Client: An arginine on a target loop sits amid this site, within reach of several parts of my 63-residue minibinder. The target is pyridoxal phosphate homeostasis protein from Bacteroidota.

Target sequence: MESVQNIINLKKQVPDNVKIVAVSKTQPAEEILKVYGTGHKIFGENRVQELLFKKERLPSDIEWHFIGHLQTNKVRSLLPHVVMIHSADSYRLITVINREAEKLNLMVKCLIQFHIAREETKAGFSLDEAEAMLQSADFIKIKNIVFCGVMGMATLTDDMNMVRNEFRTLREYFTILRDKYFSRNPEFREISMGMSGDYAIAVEEGSTIIRVGTLIFGERKNQV

Starting binder: SFLASLDPPRLIVYLYYLEDFLERMKNAKSEEEKERAIKRFKKIVDLFKTDDPKKHEYYDKRF

Backbone model:
């Protein structure tokens, strides 16, 4: 089985203290179950509806992470079913997550997503934006989120020096936030960075969570 | 219809939900069970209808 051998090989290359989120978007439940059968329990999804369907059909001890764009109208549907949201990419989204978590009487684990890549996008915080949020008088009202660390995605490029510098920047942002705002919160400890093409560099730069899809499941193409 | 706009992997997930809904309706033993199945499926349809592929593109290209 190709996916089974791939996860086994990946675990040999990664330190034991680094969590692997197996990115299962577009994979049928049967492929996920094969990887689960190796003892691997952490899977990531980009779409709420896909996560919900898979959770209902797969073993209940799978830890589902949400790693894609989270539309505010889907937050309520997601929160009871997710272990961690990596893609909290704006103060507005964090406010919506907190409000819906309060209504559901849940504590929700989130990573603060930073924009560290060169590609133009509105997704993710700058350091200034993150600090402005954390210093805001209104931030004291965020009581239903456990902030567990940071997330970032490097530029899609073959320039591995650029990628390393971007990961180093995220590590520096993590250190700043931990020391200035979360020094009394032992849960704030994750650095989610590194994907199929750059995870080795991410681990070298201090990643605690990598998000790997194609390296585990292969590229999904037409069968013929 | 929104079904025509789904890429093949998402259409497959939708069809699994539809199949699951039909089975729940077939096996329902009370009006309460039928109402729960209908409410569940309506929520799922709303999740598919409100999905905006352009907003997901940045993430989809990386994973």
């Amino acid at each position: 089985m190709e996916s089974v051998q791939n996860i086994i090989n990946l675990k040999k290359q990664v330190p034991d203290n680094v969590k692997i989120v197996a990115v299962s978007k577009t994979q049928p439940a049967e492929e996920i179950l094969k990887v689960y059968g190796t003892g691997h329990k952490i899977f990531g999804e980009n779409r709420v509806q896909e996560l919900l369907f898979k959770k209902e059909r797969l073993p209940s001890d799978i830890e589902w992470h949400f790693i894609g764009h989270l539309q505010t109208n889907k937050v309520r549907s997601l929160l009871p079913h997710v272990v961690m949201i990596h893609s909290a990419d704006s103060y507005r989204l964090i406010t919506v997550i907190n409000r819906e978590a309060e209504k559901l009487n849940l504590m929700v684990k989130c990573l603060i997503q930073f924009h560290i890549a060169r590609e133009e996008t509105k997704a993710g915080f700058s350091l200034d934006e993150a600090e402005a949020m954390l210093q805001s008088a209104d931030f004291i009202k965020i009581k239903n989120i456990v902030f567990c660390g940071v997330m970032g995605m490097a530029t899609l490029t073959d320039d591995m020096n650029m990628v390393r510098n971007e990961f180093r920047t995220l590590r520096e942002y993590f250190t700043i936030l931990r020391d200035k705002y979360f020094s009394r919160n032992p849960e704030f400890r994750e650095i989610s960075m590194g994907m199929s093409g750059d995870y080795a560099i991410a681990v070298e730069e201090g990643s605690t969570i990598i998000r790997v899809g194609t390296l585990i499941f292969g590229e999904r193409k037409n069968q013929v | 219809s929104f079904l025509a706009s789904l890429d093949p992997p998402r259409l497959i997930v939708y069809l699994y939900y539809l199949e699951d809904f039909l089975e729940r309706m077939k096996n329902a033993k009370s009006e309460e069970e039928k109402e729960r199945a209908i409410k569940r499926f309506k929520k799922i349809v709303d999740l598919f209808k409100t999905d905006d592929p352009k907003k997901h593109e940045y993430y989809d290209k990386r994973f």

Consultant: Every structure and outcome here is predicted, and none is measured. Each step makes one swap in the running best, initially your starting binder.

Client: Would changing aspartate 51 to proline be expected to make it bind less well?

Consultant: Yes, far less well, by prediction. The binder's loop residue Asp51 forms salt bridges with target Arg47 and Lys74 and a hydrogen bond to Gln49. With proline, the binder cannot be placed reliably. Lost charge and a constrained backbone may both contribute.

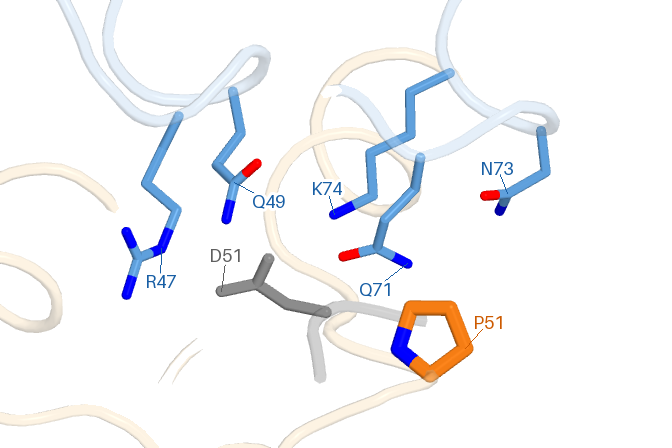
Aspartate 51 to proline, overlaid on the earlier pose, with the old side chain gray, the new orange, and target residues including Arg47, Gln49 and Lys74 blue. The close-ups each come from a single predicted structure, whose polar contacts are dashed; only those that persist from model to model count as bonds in the text.

Client: Up, down or flat: predicted binding after valine 13 to lysine?

Consultant: Sharply down. Val13, in the binder's first helix, rests against target Glu50 and Phe53. The variant has no dependable pose, but a long, charged side chain plausibly fits this spot poorly.

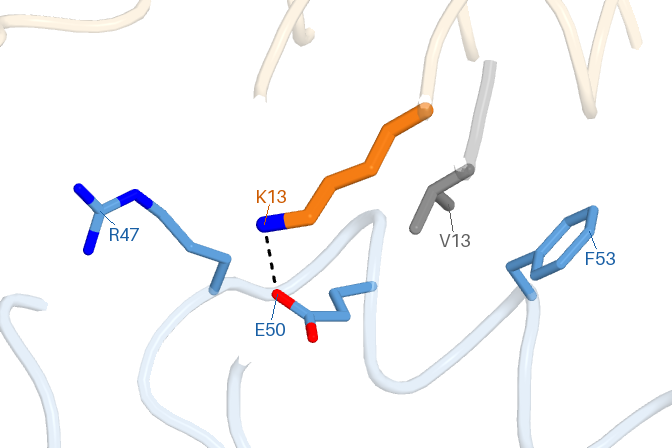
Valine 13 to lysine, with target Arg47, Glu50 and Phe53.

Client: True or false: aspartate 60 to tyrosine weakens predicted binding.

Consultant: True, greatly. From the binder's third helix, Asp60 pairs with target Lys25 and Arg47 and hydrogen-bonds to Asn46. Tyrosine leaves the binder's placement uncertain, probably because a bulky neutral ring cannot replace a small acid between positive charges.

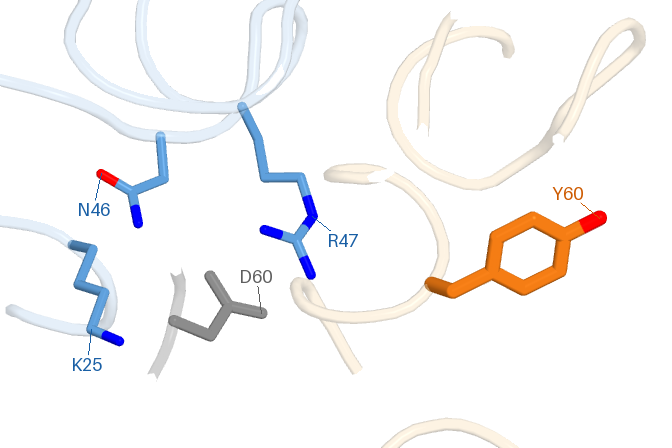
Aspartate 60 to tyrosine, overlaid on the earlier pose, with target Lys25, Asn46 and Arg47.

Client: Does tyrosine 58 to serine give the target a stronger predicted partner?

Consultant: No, a roughly equivalent one, so the start remains the running best. Tyr58, in the binder's third helix, lies against target Thr121 and Met153, while serine touches Lys122 instead. The ring seems dispensable, even though other contacts with Met153 disappear too.

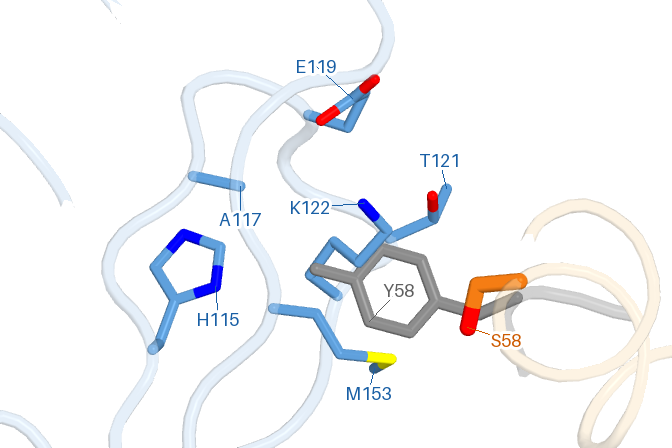
Tyrosine 58 to serine, with target Thr121, Lys122 and Met153.

Client: My colleague expects poorer binding from aspartate 51 to alanine. Is that so?

Consultant: Yes, the prediction agrees. Alanine loses the loop's salt bridges and makes only a backbone hydrogen bond to target Gln71. A new bridge from binder Lys55 to target Asp89 apparently cannot compensate.

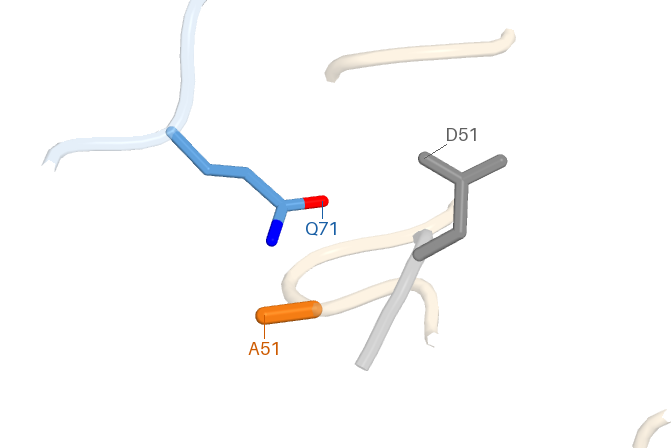
Aspartate 51 to alanine, with target Gln71 and the old binder overlaid on the new pose.

Client: Would the phenylalanine 63 to tyrosine variant be expected to bind less well?

Consultant: No, it is predicted to bind better, and becomes the running best. The binder's last residue sits among target Val23, Ile67, Met195 and Arg211. Tyrosine keeps those contacts and adds hydrogen bonds to Arg211 and the Ile67 backbone, suggesting that this largely greasy pocket also rewards a polar group.

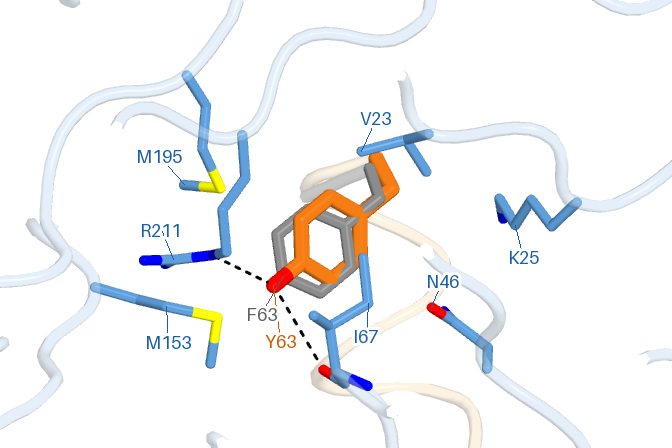
Phenylalanine 63 to tyrosine, with target Val23, Ile67, Met195 and Arg211.

Client: Up, down or flat: computed binding after arginine 10 to histidine?

Consultant: Down. Arg10, in the binder's first helix, lies close to the like-charged target Arg47 but forms a salt bridge with Glu50. Histidine touches both, trading that bridge for a hydrogen bond. Binder Asp51 also loses its bridge to Arg47, and these losses may outweigh the relief from repulsion.

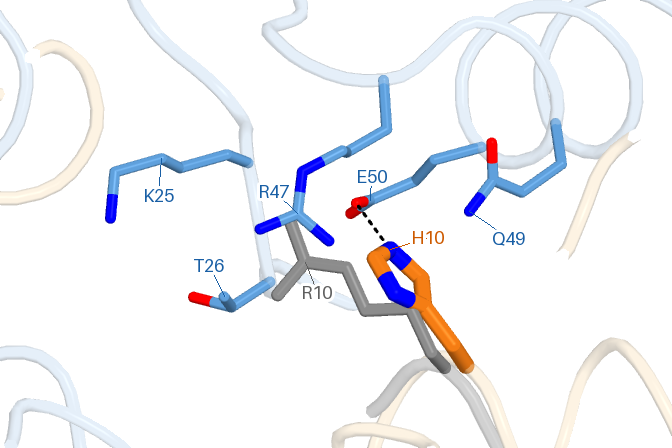
Arginine 10 to histidine, with target Arg47, Gln49 and Glu50.

Client: True or false: tyrosine 17 to alanine makes a weaker predicted binder.

Consultant: True, much weaker. Tyr17, in the binder's first helix, leans on target Phe53 and hydrogen-bonds to its backbone. Alanine makes no lasting contact, presumably because it is too short, and contacts around binder Asp51 rearrange.

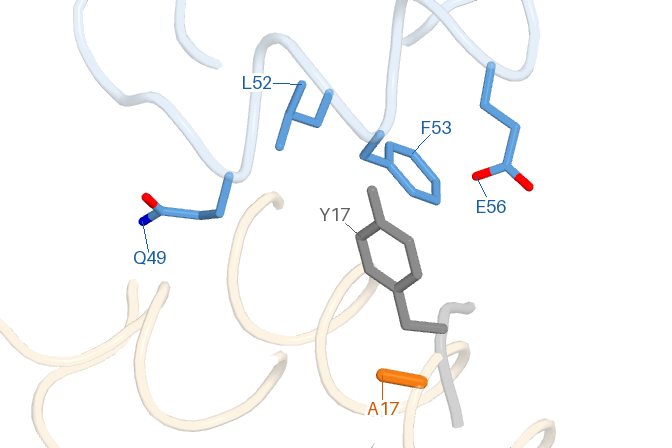
Tyrosine 17 to alanine, with target Gln49, Leu52 and Phe53.

Client: Could arginine 40 to phenylalanine give the target a stronger predicted partner?

Consultant: Yes, a far stronger one, and the swap is carried forward. Arg40, in the binder's second helix, has a salt bridge with target Glu56. Phenylalanine instead nestles against Leu52, Phe53 and Glu56, while binder Asp20 gains a bridge to target Arg57. Covering the hydrophobic face of this target helix probably outweighs the original charge pair.

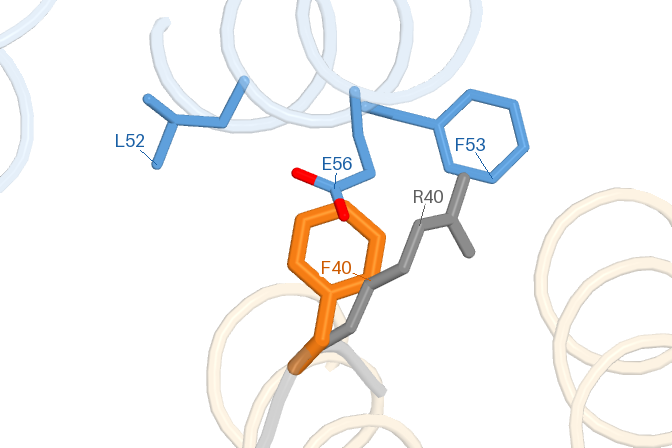
Arginine 40 to phenylalanine, with target Leu52, Phe53 and Glu56 and the old binder overlaid on the new pose.

Client: Is my colleague justified in expecting poorer binding from aspartate 51 to threonine?

Consultant: Yes, predicted binding falls. Threonine only grazes target Gln71, losing the loop aspartate's links to Arg47, Lys74 and Gln49. Proline, alanine and threonine all fall short, which points to the negative charge as what matters.

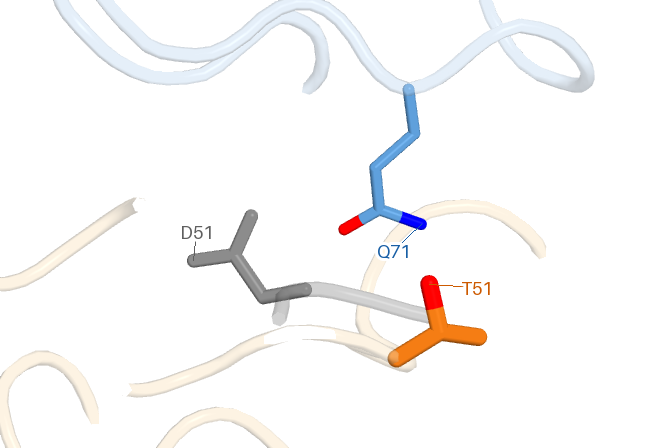
Aspartate 51 to threonine, with target Gln71 and the old binder overlaid on the new pose.

Client: Would arginine 10 to asparagine be expected to bind less well than the running best?

Consultant: No, modelled binding improves, and this swap is kept. In the running best, binder Arg10 no longer has a stable contact. Asparagine hydrogen-bonds to target Arg47 and Gln49, and binder Asp7 gains a salt bridge with Arg47. Merely removing arginine seems insufficient, given histidine's result on an earlier design; the compact amide may suit these partners better.

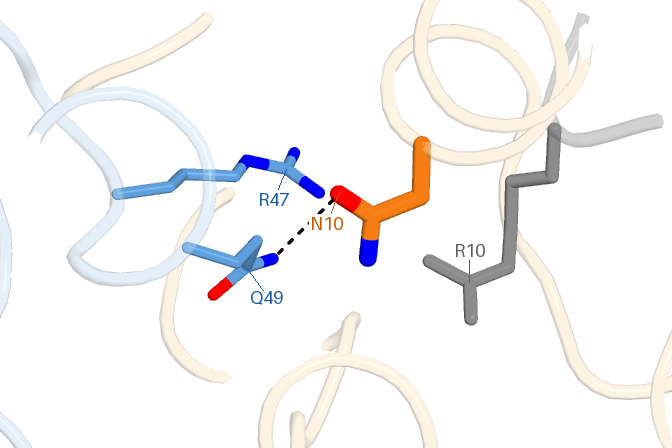
Arginine 10 to asparagine, with target Arg47 and Gln49 and the old binder overlaid on the new pose.

Client: Up, down or flat: predicted binding after tyrosine 63 to histidine?

Consultant: About flat, so tyrosine stays. At the binder's tip, histidine likewise touches target Ile67 and Met195 and hydrogen-bonds to Arg211 and the Ile67 backbone. Either polar ring appears to satisfy the pocket.

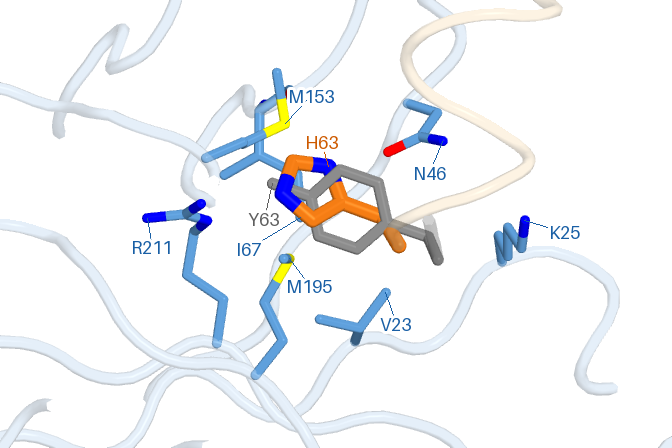
Tyrosine 63 to histidine, with target Asn46, Ile67, Met195 and Arg211.

Client: True or false: aspartate 20 to tyrosine weakens computed binding.

Consultant: True, by a wide margin. Asp20, in the binder's first helix, touches target Phe53 and pairs with Arg57. Tyrosine finds no consistent partner, and binder Asn10 loses its hydrogen bonds to the target. The charge pair may help position the whole helix.

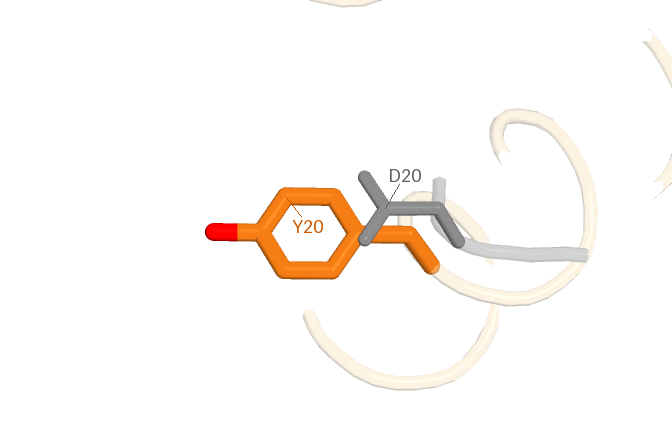
Aspartate 20 to tyrosine, with the old binder overlaid on the new pose and no target residue near enough to draw.

Client: Does phenylalanine 40 to aspartate give the target a stronger predicted partner?

Consultant: No, a weaker one. Binder Phe40 now rests on target Phe53, Glu56 and Arg57, whereas aspartate holds on to nothing. A short acid probably cannot cover this patch, and Glu56 may repel it.

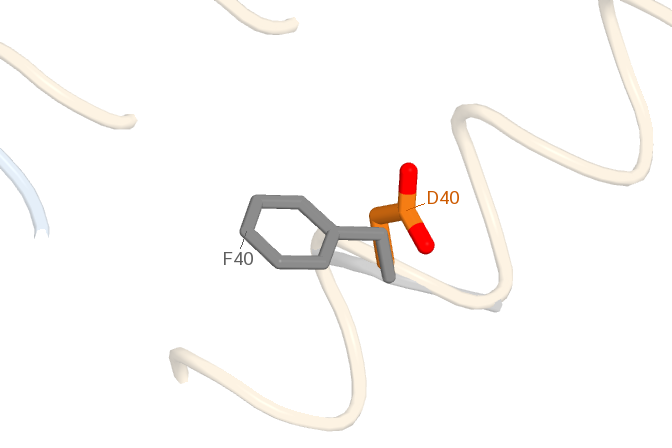
Phenylalanine 40 to aspartate, with the old binder overlaid on the new pose and no target residue near enough to draw.

Client: My colleague thinks proline 9 to aspartate lowers predicted binding. Do you agree?

Consultant: Yes, it is computed to bind more poorly. Pro9, early in the binder's first helix, lies against target Arg47. Aspartate touches Thr26 instead and forms no salt bridge, so a nearby positive charge seems not to be enough reason to add an acid.

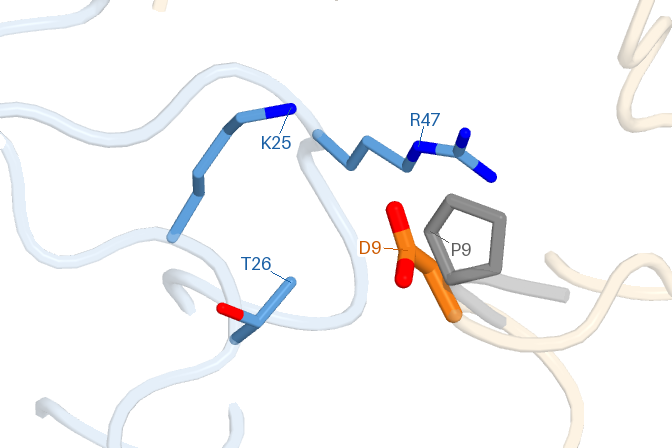
Proline 9 to aspartate, with target Lys25, Thr26 and Arg47.

Client: Which design comes out best overall?

Consultant: The one combining phenylalanine 63 to tyrosine, arginine 40 to phenylalanine and arginine 10 to asparagine. It is predicted to bind far better than the start, with a confidently modelled interface.

Final binder: SFLASLDPPNLIVYLYYLEDFLERMKNAKSEEEKERAIKFFKKIVDLFKTDDPKKHEYYDKRY

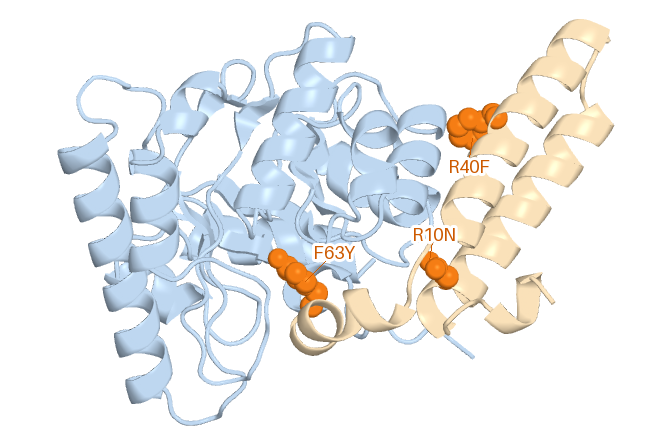
The final complex, with the target pale blue, the binder pale orange and side chains that differ from the start as orange spheres.

Client: What does this target want from a binder?

Consultant: The predictions favor aspartates at binder positions 51, 60 and 20, facing the target's positive Lys25, Arg47, Arg57 and Lys74. They favor aromatic rings at 17 and 40 against target Phe53, a hydrogen-bonding ring at 63, and a small neutral amide at 10. Binder position 58 tolerates serine.

They argue against neutralizing those aspartates, trimming the ring at 17, putting a charge at 40, or replacing the binder's compact Val13 with lysine or Pro9 with aspartate.